# Nanobody variants against archaeal translation initiation factor 5A

Target, archaeal translation initiation factor 5A: MSKPSDLGSLKIGSYILLPHSDQPSGEPCRIVEYDTSKPGKHGAAKARIVAEGIFDGQKRPHVGPVSMQIHVPMINKKVGQIISMTGDTVQLMDSETFETIDVTLIDDEVQGKLENGQNVEYWVVMDKTKIMRIKT

Starting nanobody, numbered sequentially along the chain: QVQLVESGGGLVQAGGSLRLSCGASGTLFEVLEMGWYRQASGKQRELVASIDSDGNTDYADSVKGRFTISRDNAKNTVYLQMNSLKPEDTAVYYCKALVWRRGKFSDYWGQGTQVTVSS

The predicted pose of the binder on its target:
Amino acid sequence: MSKPSDLGSLKIGSYILLPHSDQPSGEPCRIVEYDTSKPGKHGAAKARIVAEGIFDGQKRPHVGPVSMQIHVPMINKKVGQIISMTGDTVQLMDSETFETIDVTLIDDEVQGKLENGQNVEYWVVMDKTKIMRIKT
Amino acid sequence: QVQLVESGGGLVQAGGSLRLSCGASGTLFEVLEMGWYRQASGKQRELVASIDSDGNTDYADSVKGRFTISRDNAKNTVYLQMNSLKPEDTAVYYCKALVWRRGKFSDYWGQGTQVTVSS
Repeated sequence: MSKPSDLGSLKIGSYILLPHSDQPSGEPCRIVEYDTSKPGKHGAAKARIVAEGIFDGQKRPHVGPVSMQIHVPMINKKVGQIISMTGDTVQLMDSETFETIDVTLIDDEVQGKLENGQNVEYWVVMDKTKIMRIKT
Repeated sequence: QVQLVESGGGLVQAGGSLRLSCGASGTLFEVLEMGWYRQASGKQRELVASIDSDGNTDYADSVKGRFTISRDNAKNTVYLQMNSLKPEDTAVYYCKALVWRRGKFSDYWGQGTQVTVSS
């Protein structure tokens, strides 16, 4: 799920869907650099952004007019408890719904630090899921 | 490194036409936006027209309806069709490219090409 917005209303820390050759709906990214310029009194302002993929960590450039319509992905932040870990897969039980999910994407900040029984914050964005941090 | 090569400038009578072209070449780069700027004698450099990789264009008010920017993404080449030229269009025209290379934005400029419009 995503919402339309103007490129000019975004800032560092905003989320944006950027084009991806393998994904028609685009890749959810977080803006890490945002600069604007106006080429004169009457010229349309342009934004230069760098955004980092939430799931792949890849930096992606985008340049466009500030009035350009873009889409902001919905970030579903959830809490789950680690039930098991097998290979690269972490099984969570969501703390609100009690549904069990398997997650293979783990943020670098918590890689190698996960233990059974811990509560973690995990994100669901479009169709992708990633463990982001340990909740204490 | 990226290099810009401009062509198409020259002397033309008022009411005439010229077509500028500018190609970007180099290794392992992505061109995000290309455009044309001009600088008349004694004045600051100003945007004439720009086009991004999505085809969004921007024009200075003074050239709208007379100039058309277009782009060949496969060749990393931008064109400026200049119609109904006026003496006020006389300037050095510079190609500019905004490039993404090795994780960074960089601006590259051509050496400029003189356009002179006689009355």

All structures and outcomes here are computed predictions, with no experimental check.

## 1. E30→W/N56→D/W100→A

In the binder, E30 grazes target P61, N56 rests against target P65, and W100 covers target V50, K59 and P61. In silico, affinity falls far below that of the working design, the starting nanobody. No reliable pose emerges. Alanine cannot cover the surface that tryptophan does, a plausible cost, though the other substitutions may contribute.

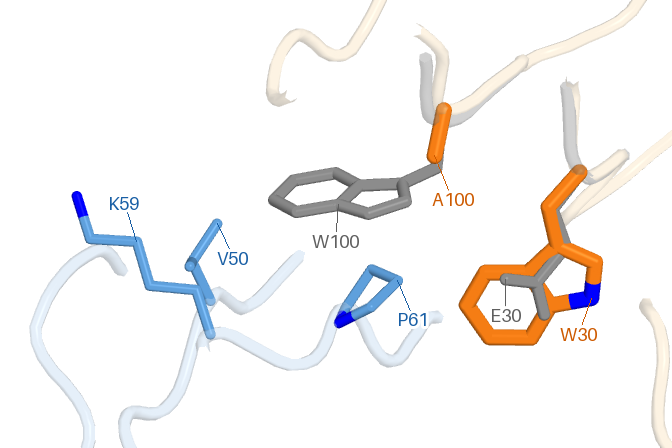
W100→A and E30→W laid onto the earlier pose by target V50, K59 and P61, with old side chains gray, new ones orange and target residues blue. These views use one predicted model apiece and draw its polar contacts as dashes; the text goes by what most predictions agree on, which may be fewer bonds.

## 2. N56→S/D58→E/L98→E

Binder N56 touches target P65, D58 hydrogen-bonds to the target's A44 backbone, and L98 lies against target R48 and V63. The takeaway is that predicted binding deteriorates sharply. The model cannot place this variant with confidence. Glutamate at 98 may put a charge where a nonpolar surface fits better.

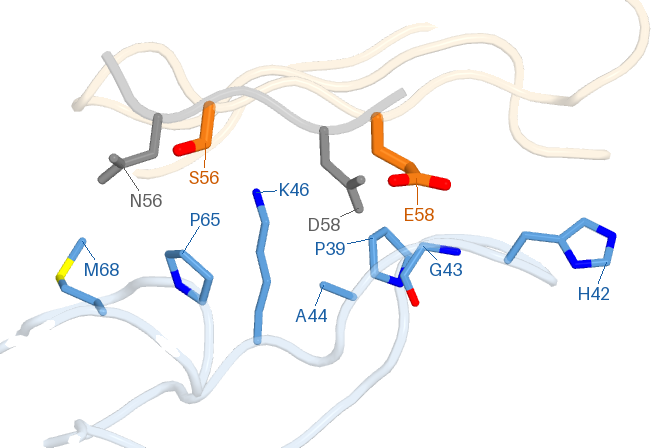
D58→E and N56→S, with target P39, A44, K46 and P65.

## 3. E33→Y/F105→W

Binder E33 forms a salt bridge with target K46, while F105 nestles among target R48, I49, V50, P61 and V63. If these substitutions go ahead, the working design is expected to remain much the better binder. The pose is uncertain. Tyrosine cannot form the salt bridge, and tryptophan may crowd the phenylalanine's site.

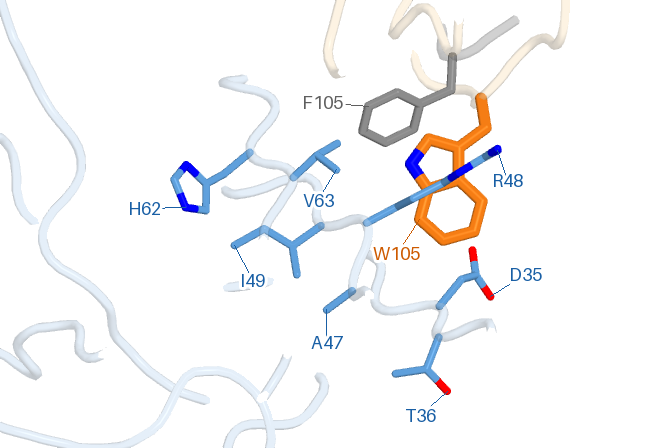
F105→W laid onto the earlier pose, with target R48, I49, H62 and V63.

## 4. D58→W/F105→Y

Binder D58 bonds to the target's A44 backbone, and F105 sits between the target strands bearing R48 and P61. Modelled binding deteriorates greatly against the working design. No dependable pose separates the likely costs: bulk replacing a small hydrogen-bond acceptor, and a hydroxyl entering a largely nonpolar site.

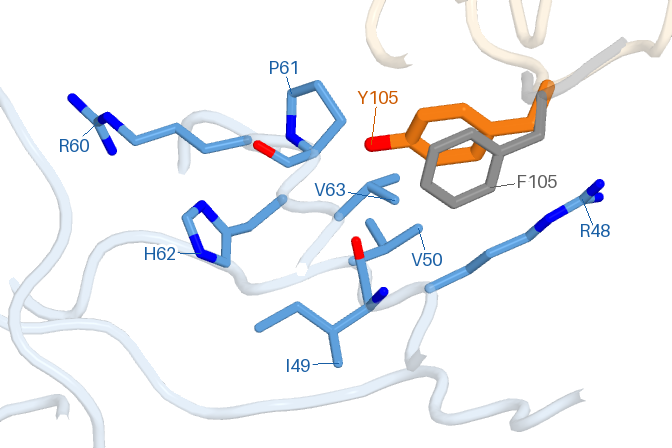
F105→Y laid onto the earlier pose, with target R48, I49, V50, P61 and V63.

## 5. S50→R/D58→N

Binder S50 brushes target K46, and D58 bonds to the target's A44 backbone. Predicted affinity appears far lower than the working design's. Placement is unreliable, but adding a positive charge and removing a negative one near the target's lysine probably works against association.

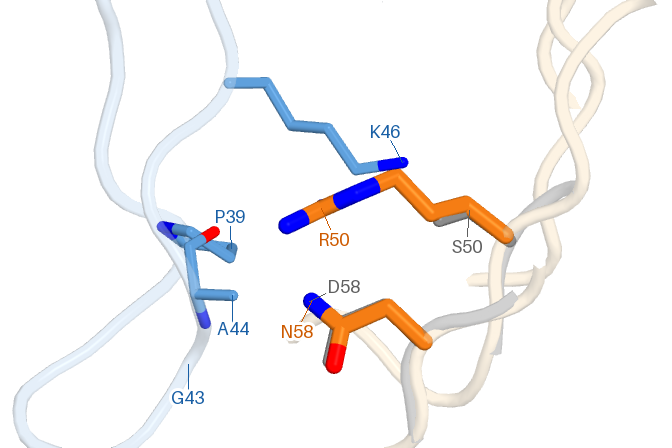
D58→N and S50→R laid onto the earlier pose, with target P39, G43, A44 and K46.

## 6. S50→R/D107→E

Binder S50 lies at the edge of target K46, and D107 pairs with target R48. Computed binding strength seems far lower than for the working design, with no trustworthy pose. Glutamate preserves the charge at 107, so suspicion again falls on arginine beside K46, although it is never tested alone.

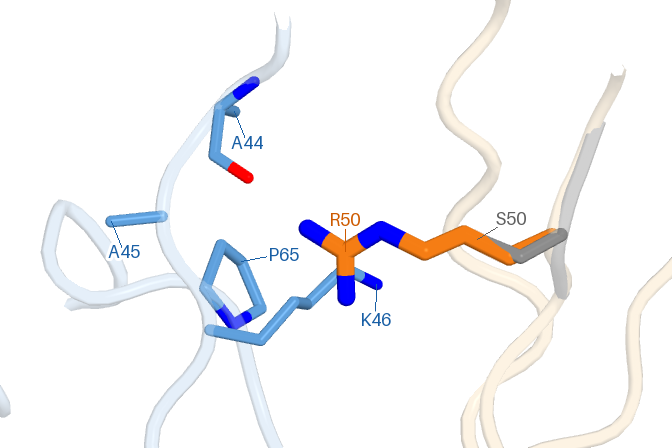
S50→R laid onto the earlier pose, with target A44, A45, K46 and P65.

## 7. L32→F/D54→S/F105→Y

Binder L32 and F105 both touch target P61 and V63, while D54 skims target H62 and M68. In silico, affinity declines steeply, and the model settles on no convincing pose. Enlarging two side chains that share a surface may overcrowd it.

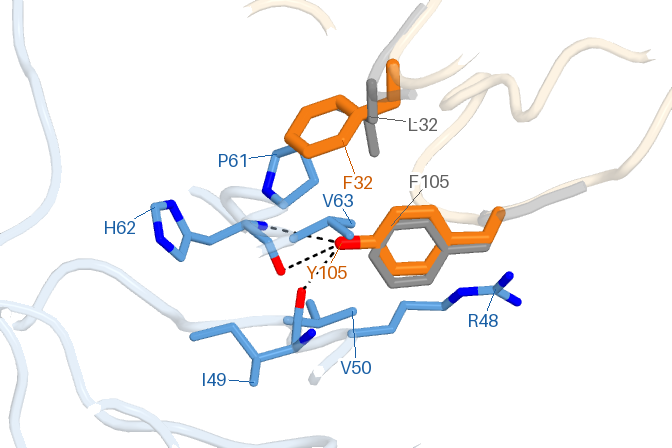
F105→Y and L32→F, with target R48, V50, P61 and V63.

## 8. T57→I/W100→F

Binder T57 has no lasting contact with the target, whereas W100 spans target V50, K59 and P61. Here, predicted binding holds roughly steady, and the working design is retained. I57 stays clear of the target. F100 loses K59 but keeps V50 and P61, suggesting that a smaller ring can cover the essential nonpolar surface.

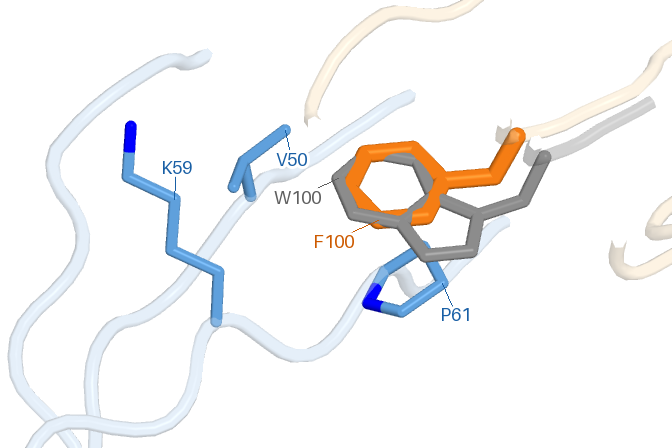
W100→F, with target V50, K59 and P61.

## 9. L32→V/D54→G/N56→G

Binder L32 meets target P61 and V63, D54 lightly touches target H62 and M68, and N56 meets target P65. With these substitutions, the working design is expected to stay the better binder. V32 keeps leucine's partners and binder D52 gains target V63, but both glycines lose contact. They probably leave CDR2 with less surface and more flexibility.

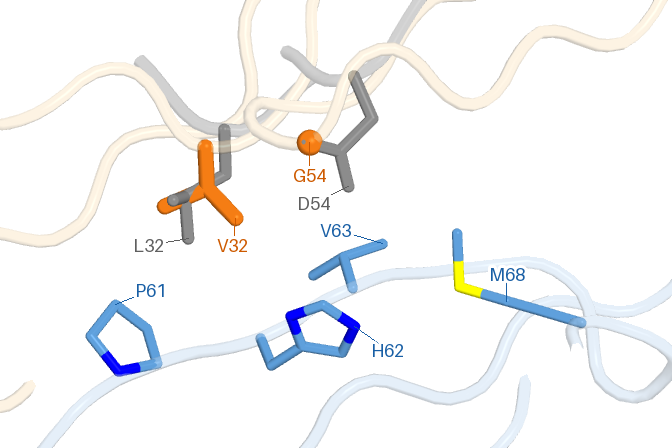
L32→V and D54→G, with target P61, H62, V63 and M68.

## 10. L32→Q/R101→Q

Binder L32 lies against target P61 and V63, and R101 makes no persistent contact. Modelled binding improves, making this variant the working design. Q32 keeps only P61, Q101 remains free, and binder D52 gains a salt bridge with target K46. That bridge may help, as may shedding a positive charge near a basic target face, but neither substitution is isolated.

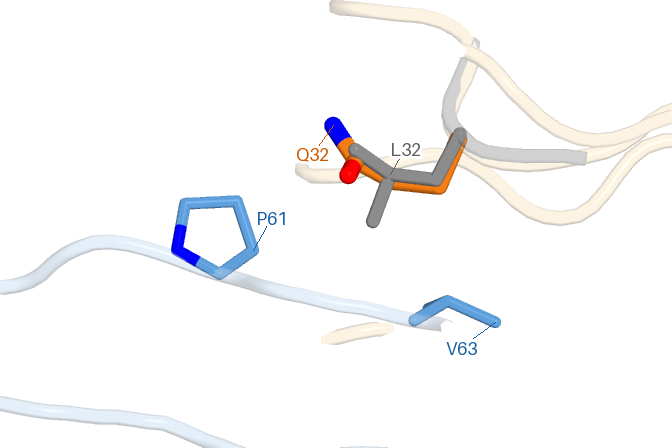
L32→Q, with target P61 and V63.

## 11. D52→T/N56→Y

Binder D52 now pairs with target K46, and N56 rests on target P65. Predicted affinity appears higher than the working design's, so both substitutions carry forward. T52 only grazes target K46 and V63, and binder L98 loses V63, but binder S50 gains a hydrogen bond to K46. Y56 lies against P65. The new bond and broader coverage of the proline may outweigh the lost salt bridge.

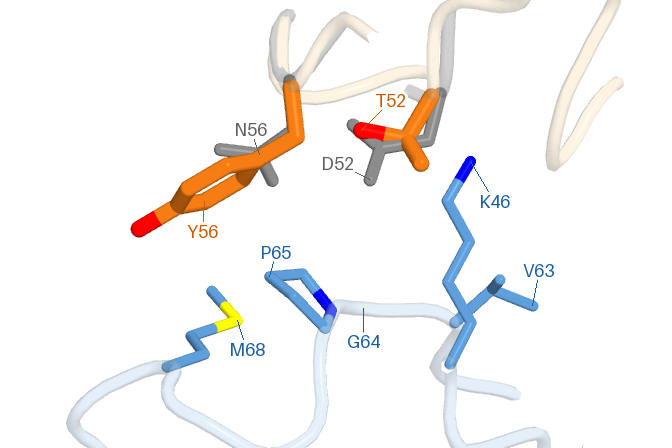
N56→Y and D52→T, with target K46, V63, P65 and M68.

## 12. S50→N/Y56→L/W100→Y

Binder S50 hydrogen-bonds to target K46, Y56 touches target P65, and W100 covers target V50, K59 and P61. Computed binding strength seems far below the working design's. N50 merely brushes target P39 and K46, L56 shifts to target M68, and Y100 loses K59. Binder Q32 and L98 gain target V63. Because variant 8 tolerates losing K59, the missing K46 bond and P65 contact are likelier causes.

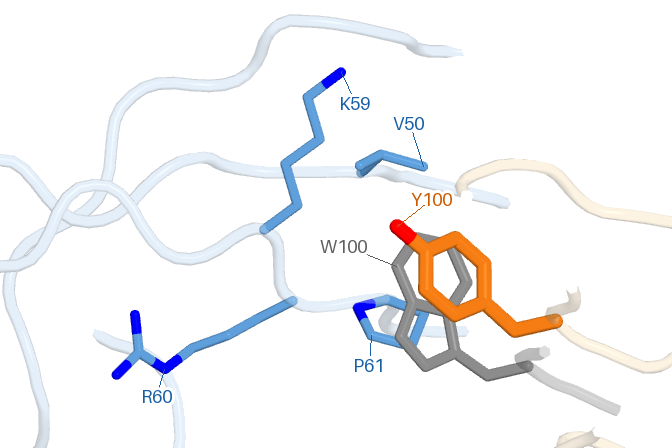
W100→Y, with target V50, K59, R60 and P61.

## 13. Q32→L/W100→F/F105→S

Binder Q32 touches target P61, W100 spans target V50, K59 and P61, and F105 fills the site around target R48, I49, V50, P61 and V63. In silico, affinity drops far below the working design's. L32 and binder L98 regain V63, and F100 keeps tryptophan's partners, but S105 loses contact altogether. The vacated site is the likeliest explanation.

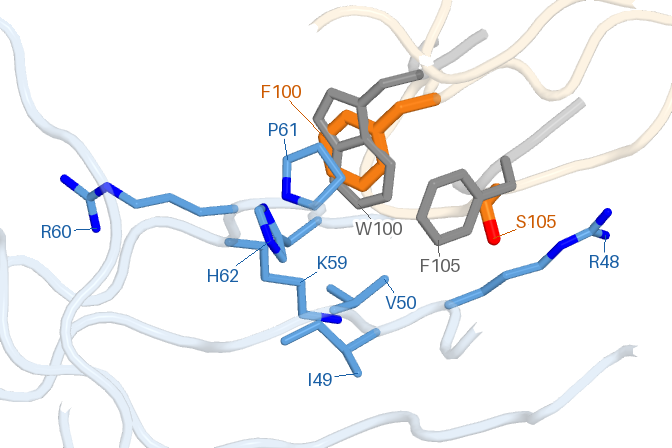
W100→F and F105→S, with target R48, I49, V50, K59 and P61.

## 14. L28→S/Q32→K/G103→L

Binder L28 and G103 have no stable target partners, and Q32 touches target P61. The upshot is that predicted binding holds about level, leaving the working design in place. S28 stays free, K32 keeps P61, L103 skims target K59, and binder L98 regains target V63. These positions appear tolerant, perhaps because the main contacts survive.

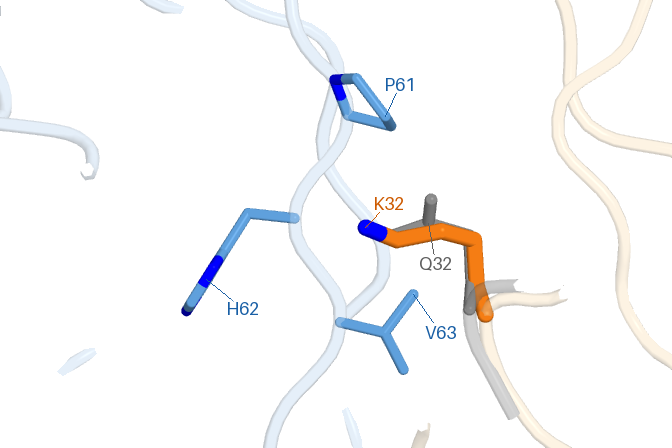
Q32→K, with target P61, H62 and V63.

## 15. D54→Y/Y56→K/S106→A

Binder D54 grazes target H62 and M68, Y56 rests on target P65, and S106 makes no regular contact. With these substitutions, the working design is predicted to be outperformed, and the variant replaces it. Y54 lies against target H20, H62 and M68 and hydrogen-bonds to the target's V63 backbone. K56 keeps P65, A106 stays free, and contact with V63 passes from binder F105 to L98. Tyrosine's combination of ring and hydroxyl plausibly explains the gain, though it is not tested alone.

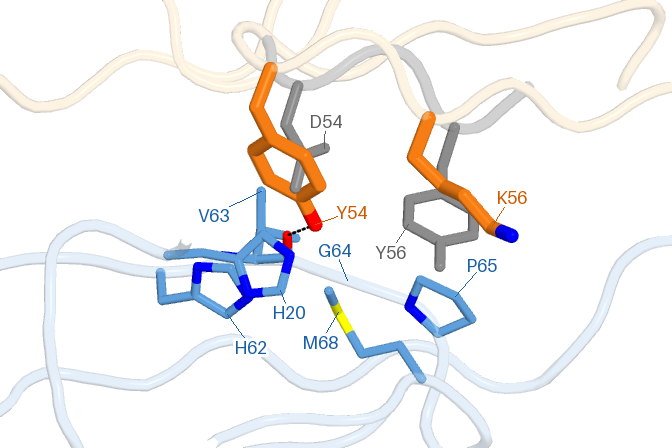
D54→Y and Y56→K, with target H20, H62, V63, P65 and M68.

## 16. Y54→W/L98→I/F105→L

Binder Y54 engages target H20, H62, M68 and the V63 backbone. L98 touches target R48 and V63, and F105 touches target R48, I49, V50 and P61. Modelled binding deteriorates sharply against the working design. W54 loses H20 and the hydrogen bond, I98 loses R48, and L105 gives up I49 and V50 while gaining V63. Hydrophobicity alone seems insufficient when the shapes change.

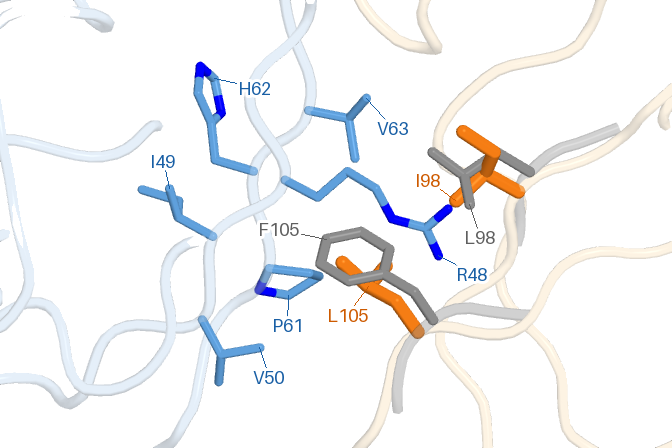
F105→L and L98→I, with target R48, I49, V50, P61 and V63.

## 17. K96→D/F105→Y

Binder K96 sits near the like-charged target R48, and F105 contacts target R48, I49, V50 and P61. Predicted affinity appears lower than the working design's. D96 forms no lasting contact. Y105 keeps phenylalanine's partners, adds target V63 and hydrogen-bonds to the target's I49 and H62 backbones, while binder Y54 loses target H20. These mostly favorable-looking contacts do not readily explain the decline.

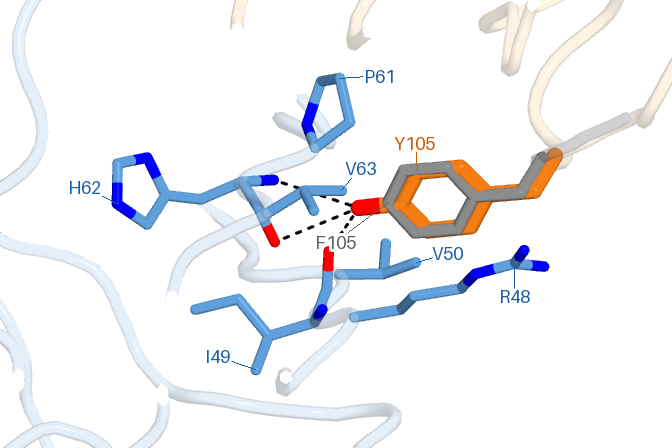
F105→Y, with target R48, I49, V50, P61, H62 and V63.

## The resulting design

Variant 15 is the best overall, with a confidently modelled interface and far better predicted binding than the start. It carries L32→Q/D52→T/D54→Y/N56→K/R101→Q/S106→A.

Final sequence: QVQLVESGGGLVQAGGSLRLSCGASGTLFEVQEMGWYRQASGKQRELVASITSYGKTDYADSVKGRFTISRDNAKNTVYLQMNSLKPEDTAVYYCKALVWQRGKFADYWGQGTQVTVSS

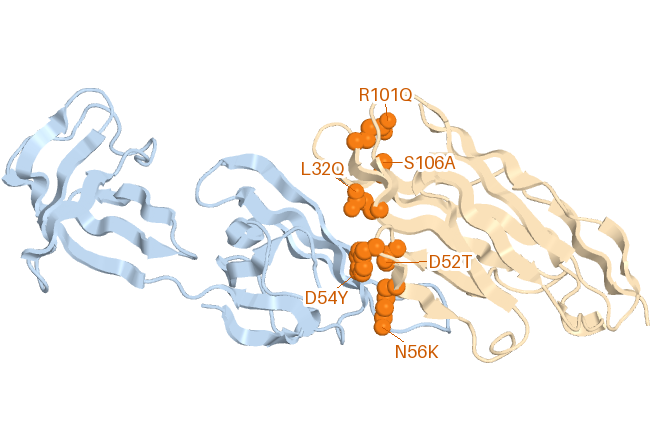
The final complex, with the target pale blue, the binder pale orange and side chains that differ from the start as orange spheres.

## What the predictions favor

The predictions favor a hydrophobic CDR3 over the target's strands: phenylalanine at binder 105 against target R48, I49, V50 and P61, leucine at 98 against R48 and V63, and tryptophan or phenylalanine at 100 over V50 and P61. Every variant replacing F105 fares worse, though always alongside other substitutions.

Around this core, they favor acidic or small polar partners for the target's basic residues, with binder E33 and S50 at target K46 and binder D107 at target R48. In CDR2, tyrosine at 54 suits the target's H20, H62 and M68 patch and reaches the V63 backbone, while tyrosine or lysine at 56 covers target P65. Binder L47 touches target P39, and glutamine or lysine at 32 can meet target P61.

The combinations tried argue against larger residues at binder 50, glycines at 54 and 56, and small residues at 100 or 105. An apparent charge clash is not automatically worth removing: binder K96 remains beside target R48 in the best design, and the variant that reverses its charge is predicted to bind less well.